The target, an FCP1 homology domain-containing protein, had this sequence: MRGLAVILHSPRKSSIHYKKMEKVANHHKAPRRFNILLDLDNTLISSLAKHEEKPIFKPRMKQFRWENMEGAYKVFERPGLQEFLDFLFKNFNVSVWTAASKSYAVFIIDEFILKGHPERQLDYVLFSYHCKQSKRLRDTQKALNILKDEFKLLNFNMDRTYIIDDHPEVHSSQPDNCIAVKAFEFADRKSYEDRELELNVRPRLEAILERSIY

The starting design was a 74-residue minibinder: EDEDEDEDEDEDEYILPRRMNAEQFRVYYLIYKFFRRLRRRFRGNPRILALIRRAKRGTFRALFRIFEAENARR

The two are predicted to dock like this:
């Protein structure tokens, strides 16, 4: 358990603003039996590069929360994301694994996942480098079994670890450990009506929570 | 374009500290952005870029020790 740095942090110690949250301090570690790794692109958000922008998108953009990444991308939040994340962080150990670069990943995590949510805590952030390692070790890009076996992340037993991802290879290579999600694309017609997180993903996570407790 | 090149130069810094809360991650991200902007300002100057890279490595080493100490007191 003493790999690189195994630390649990309580948000109640982080600032003076948390004095008024003392009643939350009664919440001891509810046992979080399961690990969830989150993909970013087309799962939680959809990105539009500057050269992909079209004037016809302007009215559609008003239907979404979105942020500008340094002039390179407009990043659109999947409908229902924040309610989904509240459920996820309450019930699971949460990590991120994206095929994107580190710089893209940390921007998305800050802007869409952690900013304004002092109660949320991420265990690990994996990105394109770790996908390269997965391909070298297992011939597939996000093999969950390397987390414990190669990276020595001892809590990541395959019987309690799942990834949420839209990429078909991630599901087909480990179907018992992948919650496949339909890709969210801002440019798709009526993308603002997407309810995949609420109607498909959350019920599958609720079913996981009903499994026998060890 | 230049936003993505930091990954190539920082490959040996691919592991982030475990269990960062939102405040720790915000501090990490702001410092990460500062060094990326600094590198952009001095692009084309390899002597200054080497100094920036060394400062970045030392800064994050110290930052992660502070986070680890904070987390160990919990």
């Amino acid at each position: 358990m003493r790999g690189l740095a195994v630390i649990l942090h309580s948000p109640r110690k982080s600032s003076i603003h948390y004095k008024k949250m003392e009643k939350v301090a009664n919440h001891h570690k509810a046992p979080r039996r399961f690990n969830i790794l989150l993909d970013l692109d087309n799962t939680l958000i959809s990105s539009l590069a500057k050269h992909e922008e079209k004037p016809i998108f302007k009215p559609r953009m008003k239907q979404f929360r979105w942020e500008n990444m340094e002039g390179a991308y407009k990043v659109f939040e999947r409908p229902g994301l924040q309610e989904f994340l509240d459920f996820l962080f309450k019930n699971f150990n949460v990590s991120v694994w994206t095929a994107a670069s580190k710089s893209y990943a940390v921007f998305i995590i800050d802007e869409f996942i952690l900013k304004g949510h002092p109660e949320r805590q991420l265990d690990y952030v994996l990105f394109s480098y770790h996908c390269k390692q997965s391909k070298r070790l297992r011939d597939t890009q996000k093999a969950l079994n390397i987390l414990k076996d190669e990276f020595k992340l001892l809590n990541f037993n395959m019987d309690r670890t799942y990834i949420i991802d839209d990429h078909p290879e991630v599901h087909s290579s480990q179907p018992d450990n992948c919650i496949a999600v339909k890709a969210f694309e801002f440019a798709d017609r009526k993308s603002y009506e997407d309810r995949e997180l609420e109607l498909n993903v959350r019920p599958r996570l609720e079913a996981i929570l009903e499994r026998s407790i060890y | 374009e230049d936003e993505d090149e930091d990954e190539d130069e920082d490959e040996d810094e691919y592991i982030l500290p475990r269990r960062m809360n939102a405040e720790q991650f915000r501090v990490y991200y702001l410092i990460y952005k500062f060094f990326r902007r600094l590198r952009r300002r001095f692009r084309g100057n390899p002597r200054i870029l080497a100094l920036i890279r060394r400062a970045k490595r030392g800064t994050f080493r110290a930052l992660f020790r502070i986070f680890e100490a904070e987390n160990a007191r919990r």

The site centered on a target helix presenting nonpolar V106, F107, I109 and L114 among polar K102, S103 and D110. The binder's second helix lay against it, while the preceding binder loop followed the target from L122 to Y129. All structures and binding effects described here were computed, not measured.

The first candidate carried the swaps M20F and Y32D. The binder's loop residue M20 shared a backbone hydrogen bond with target L122, and Y32, in the second helix, rested on target K102, S103 and V106. The pair was predicted to weaken binding. The binder shifted: F20 only grazed target Q121 and L122, while D32 formed a salt bridge with K102 and a hydrogen bond to S103. Losing the backbone bond may have outweighed these polar gains.

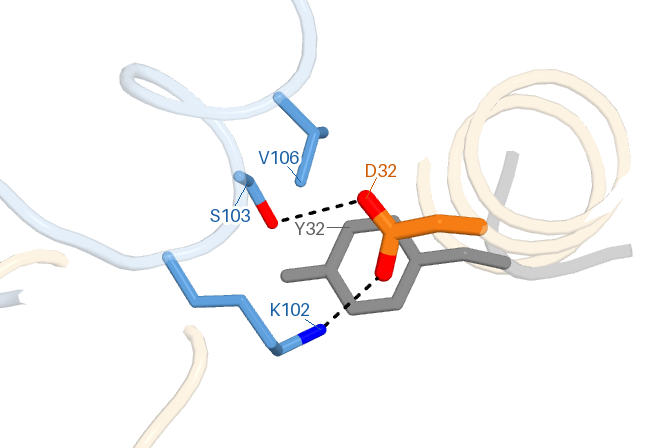
Y32D is shown with target K102, S103 and V106, the old side chain in gray, the new in orange and target residues in blue. The close-ups each come from a single predicted structure, whose polar contacts are dashed; the text goes by what most predictions agree on, which may be fewer bonds.

The next candidate combined M20F with F25M, replacing a second-helix ring that lay against target V106, I109, D110 and L114. This was predicted to impair binding severely. The binder could not be placed reliably, so no contacts explained the loss.

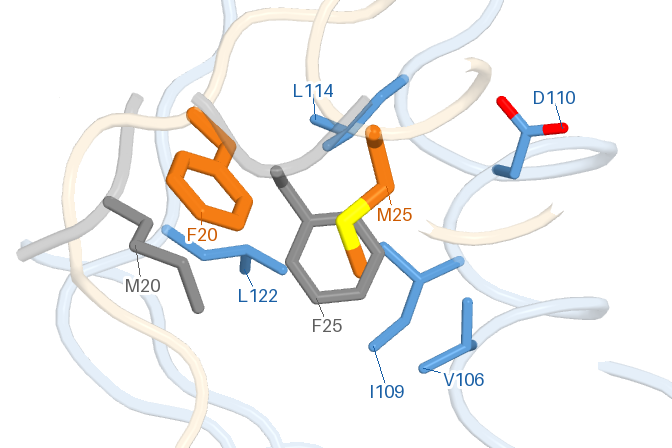
F25M and M20F appear with target V106, I109, D110, L114 and L122.

F25M and Y32D were then tried together, replacing two rings that touched target V106. They were predicted to strengthen binding greatly, and this candidate became the working design. M25 kept the phenylalanine's partners, and D32 hydrogen-bonded to target S103. Binder Y28 settled against target K102 and V106, and binder R19 against Q121. Slimmer side chains may have let the helix seat better. Each swap had fared poorly alongside M20F, casting suspicion on that shared partner.

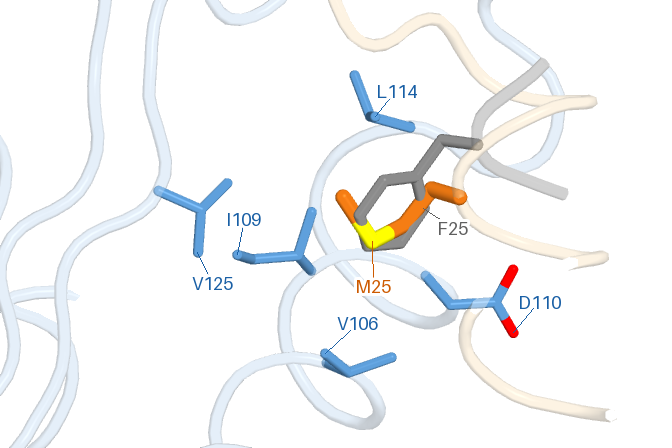
F25M is shown among target V106, I109, D110, L114 and V125.

D12G changed a first-helix residue with no lasting target contact, and R18V shortened a loop residue lying on target Y124. Together they were predicted to diminish binding sharply. No dependable arrangement emerged. Glycine may have loosened the helix, or valine may have lacked arginine's reach.

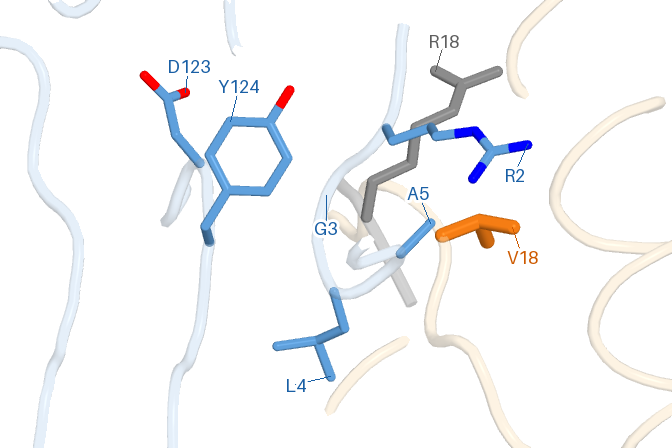
R18V appears with target D123, Y124 and the stretch from R2 to A5.

Next came E13R and E23A. In the working design, first-helix E13 formed a salt bridge with target K102, whereas second-helix E23 had no regular partner. The swaps were predicted to improve binding, and both were carried forward. Neither new residue touched the target consistently, but the binder moved: its D12 met target Y129, its L16 reached V106, and its Y14 gained a backbone hydrogen bond to K102 while leaving Y129. The benefit may have come from this repositioning, or from easing repulsion within the binder's acidic opening stretch.

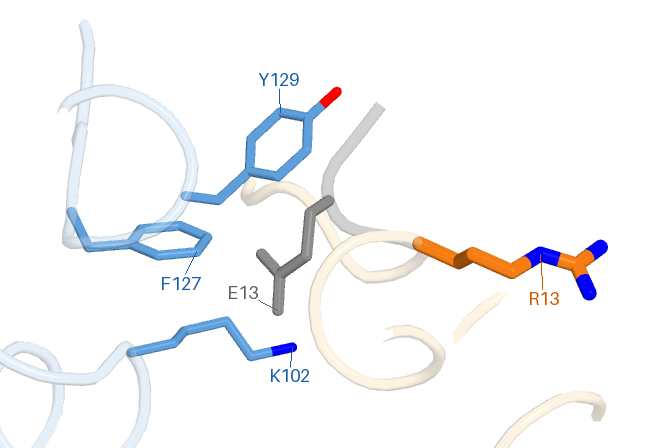
E13R is shown with target K102, F127 and Y129.

Y14L altered the loop residue now bonded to target K102, while M25F restored the ring at the position facing V106, I109, D110 and L114. The combination was expected to hurt binding badly. F25 kept those partners, but L14 merely brushed target F127 and H130. Binder L16 lost its contacts with K102 and V106, and binder Y28 its bond to K102. Either swap could have unseated this end of the interface.

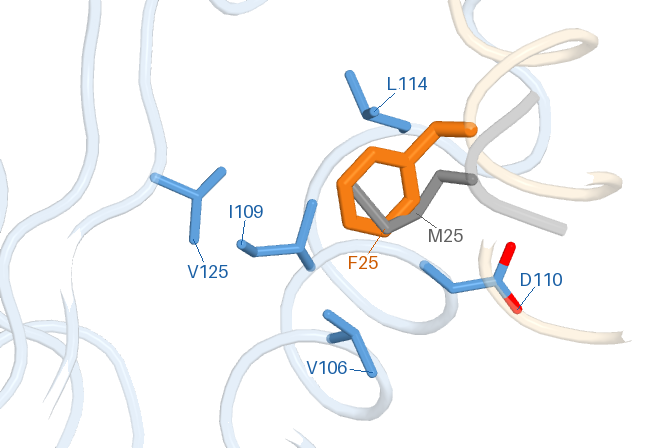
M25F appears among target V106, I109, D110, L114 and V125.

Another candidate joined Y14L to M20F, changing loop residues that made backbone hydrogen bonds to target K102 and L122, respectively. It was predicted to weaken binding substantially. F20 retained its bond, but L14 had no steady partner, binder L16 left target K102 and V106, and binder R18 left Y124. Even where the backbone made the bonds, side chains apparently influenced how the loop lay.

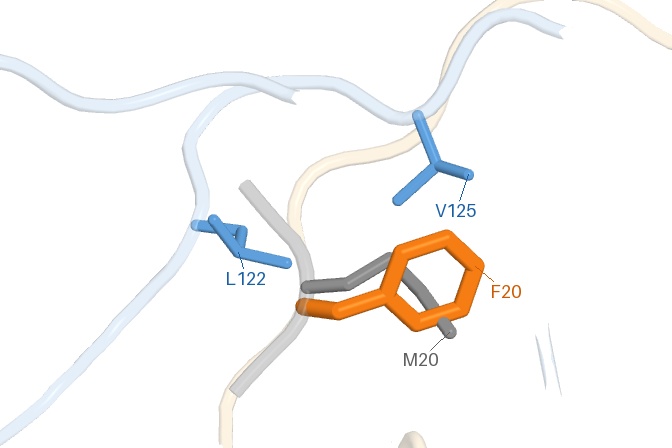
M20F is shown with target L122 and V125, with the old binder overlaid on the new pose.

M20F, at the position bonded to target L122, was also paired with K56R, at a third-helix position lacking any persistent target contact. These swaps were predicted to impair binding greatly. The modelled complex was too uncertain to reveal why, although the mild lysine-to-arginine change seemed the less likely cause.

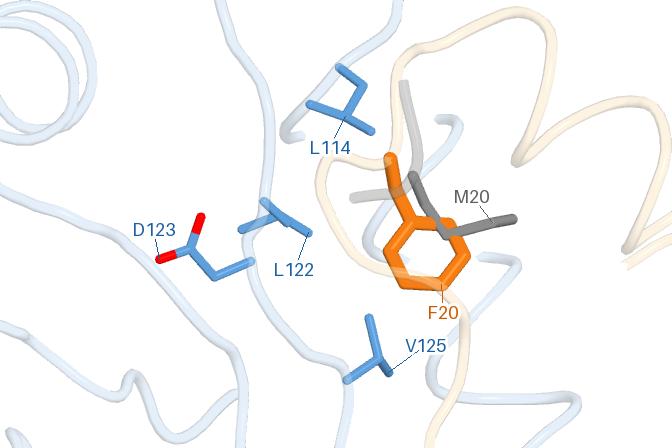
M20F appears with target L114, L122, D123 and V125.

I15M, at a loop position with no regular target partner, accompanied M20F in the next candidate. The pair was predicted to diminish binding markedly. M15 skimmed target H130, and F20 kept the L122 bond while adding contact with V125. However, binder Y14 lost its bond to K102, L16 slipped from V106, and binder K56 approached the similarly charged K102. A local gain thus seemed to be outweighed by losses elsewhere.

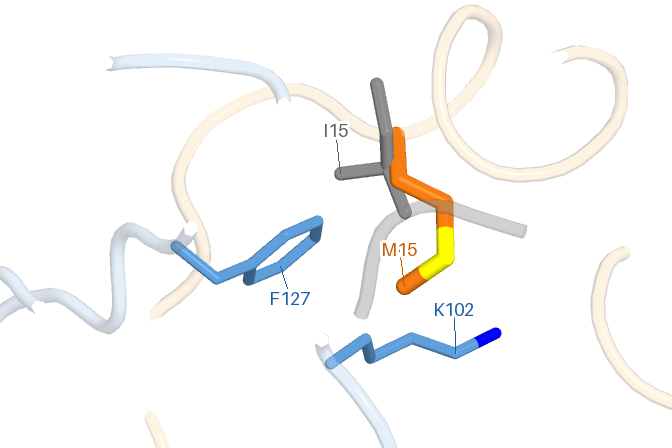
I15M is shown with target K102 and F127.

M20F was then combined with K33R, which changed a second-helix lysine resting against target E70. This was expected to hurt binding considerably. Both new residues preserved their predecessors' contacts, yet binder Y14 lost its K102 bond and L16 left target K102 and V106. The rigid ring may have redirected the loop, although M20F was never tested alone.

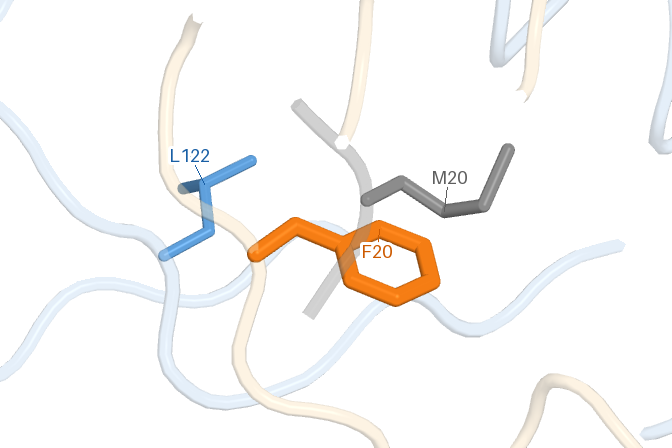
M20F appears beside target L122.

Y28W enlarged a second-helix tyrosine that hydrogen-bonded to target K102 and leaned on V106, while R74H replaced the binder's terminal residue, which hydrogen-bonded to target Q121. The swaps were predicted to weaken binding drastically. No trustworthy placement resulted. Tryptophan lacks tyrosine's hydroxyl and histidine is shorter than arginine, so either bond might have been forfeited.

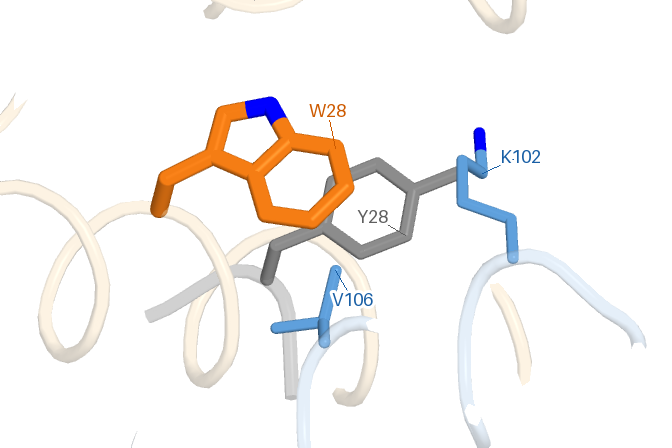
Y28W is shown with target K102 and V106.

E11K and R36M followed. First-helix E11 touched target K102 and made a backbone hydrogen bond to it; second-helix R36 formed a salt bridge with target E70 and a hydrogen bond to S103. Changing both was predicted to impair binding severely. The new contacts could not be established, but lysine plausibly repelled K102, and methionine could not supply arginine's charge.

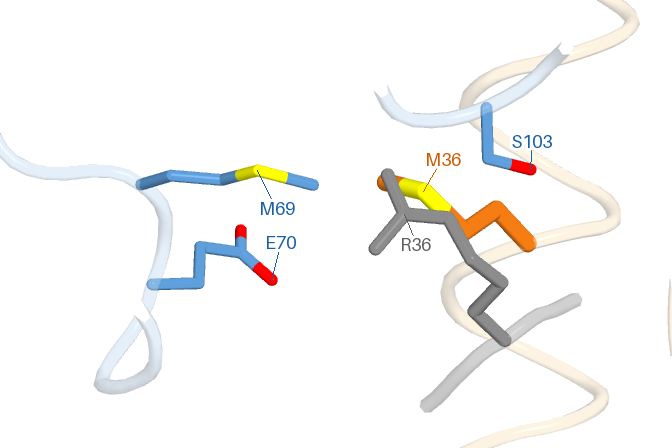
R36M appears with target M69, E70 and S103.

Y29H and D32T lay about a turn apart on the second helix. Y29 had covered target V106, F107 and D110 and hydrogen-bonded to target E70, while D32 had bonded to S103. This candidate was predicted to diminish binding greatly. H29 kept the packing but bonded to D110 instead of E70, and T32 touched S103 without a hydrogen bond. Binder R26 gained a salt bridge with target E111, but binder L16 and Y28 both lost K102. The original polar bonds may have held the helix in register.

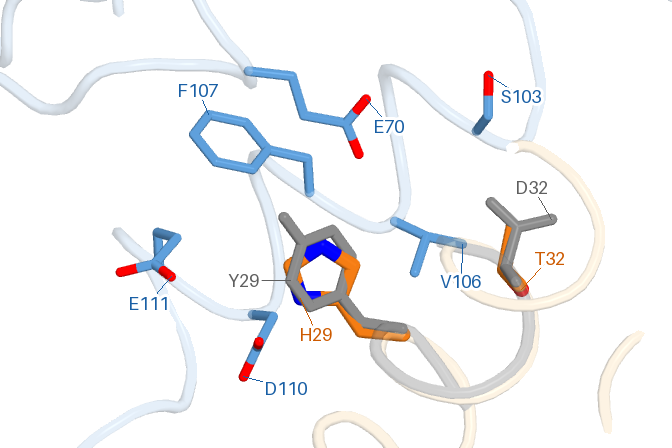
Y29H and D32T are shown with target E70, S103, V106, F107, D110 and E111.

R26Q and R40M neutralized two second-helix arginines. R26 had formed a salt bridge with target D110, close to the positive K115, and R40 another with target E70. The swaps were expected to hurt binding heavily. The binder's position became uncertain; losing the bridges probably cost more than any relief of repulsion from K115 returned.

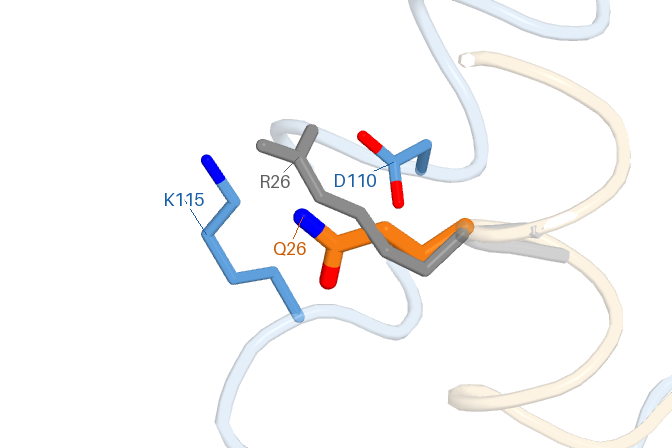
R26Q appears with target D110 and K115, with the variant overlaid on the earlier design's pose.

R19S and N21E flanked M20 in the binder's loop. R19 had rested on target Q121 and made backbone hydrogen bonds with L122 and D123, while N21 lightly touched target L114 and R120. The pair was predicted to weaken binding sharply. Without a reliable complex the cause remained unclear, though serine may have given the backbone pairing less support.

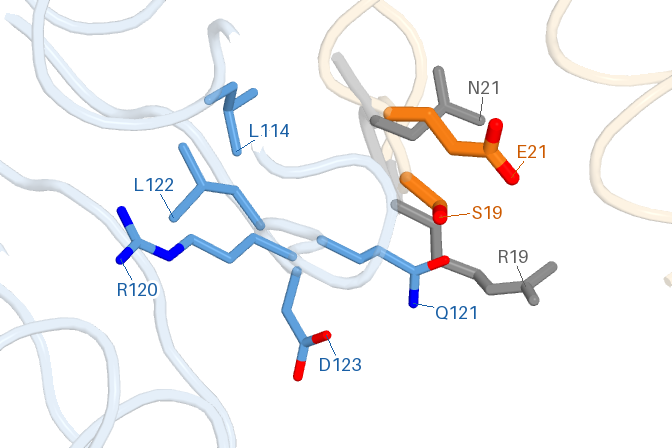
R19S and N21E are shown with target L114 and R120 through D123, with the variant overlaid on the earlier design's pose.

The best design overall carried E13R, E23A, F25M and Y32D, which together were predicted to boost binding greatly over the start. Its sequence was: EDEDEDEDEDEDRYILPRRMNAAQMRVYYLIDKFFRRLRRRFRGNPRILALIRRAKRGTFRALFRIFEAENARR

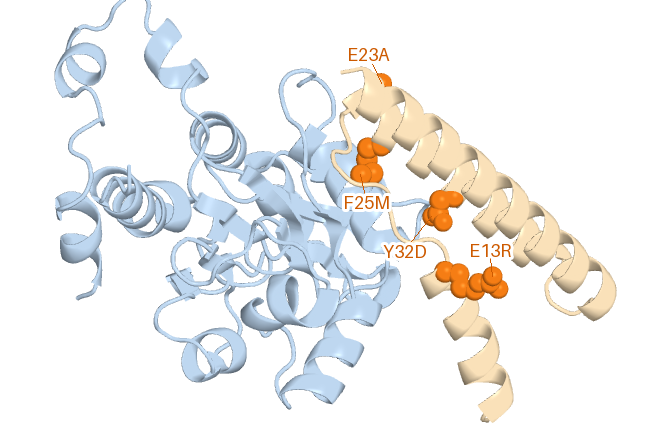
The whole final complex shows the target in pale blue, the binder in pale orange and side chains differing from the start as orange spheres.

The predictions favored a binder helix that covered the target's nonpolar patch with small A22, flexible M25, and tyrosines at 28 and 29 able to hydrogen-bond to target K102 and E70. Around that core, they favored a short hydrogen-bond acceptor at 32 for target S103, arginine at 26 for target D110, and positive side chains at 33, 36 and 40 for target E70. In the loop, they favored keeping Y14 near target K102, nonpolar L16 on V106, long R18 on Y124, and the R19 and M20 backbone paired with L122 and D123.

Because swaps came in pairs, individual preferences remained inferences. Removing the binder's acids at 13 and 23 together was expected to help, whereas the predictions argued against phenylalanine at 20, leucine at 14, neutralizing the salt-bridging arginines, and combinations that drew the loop away from target K102 and V106.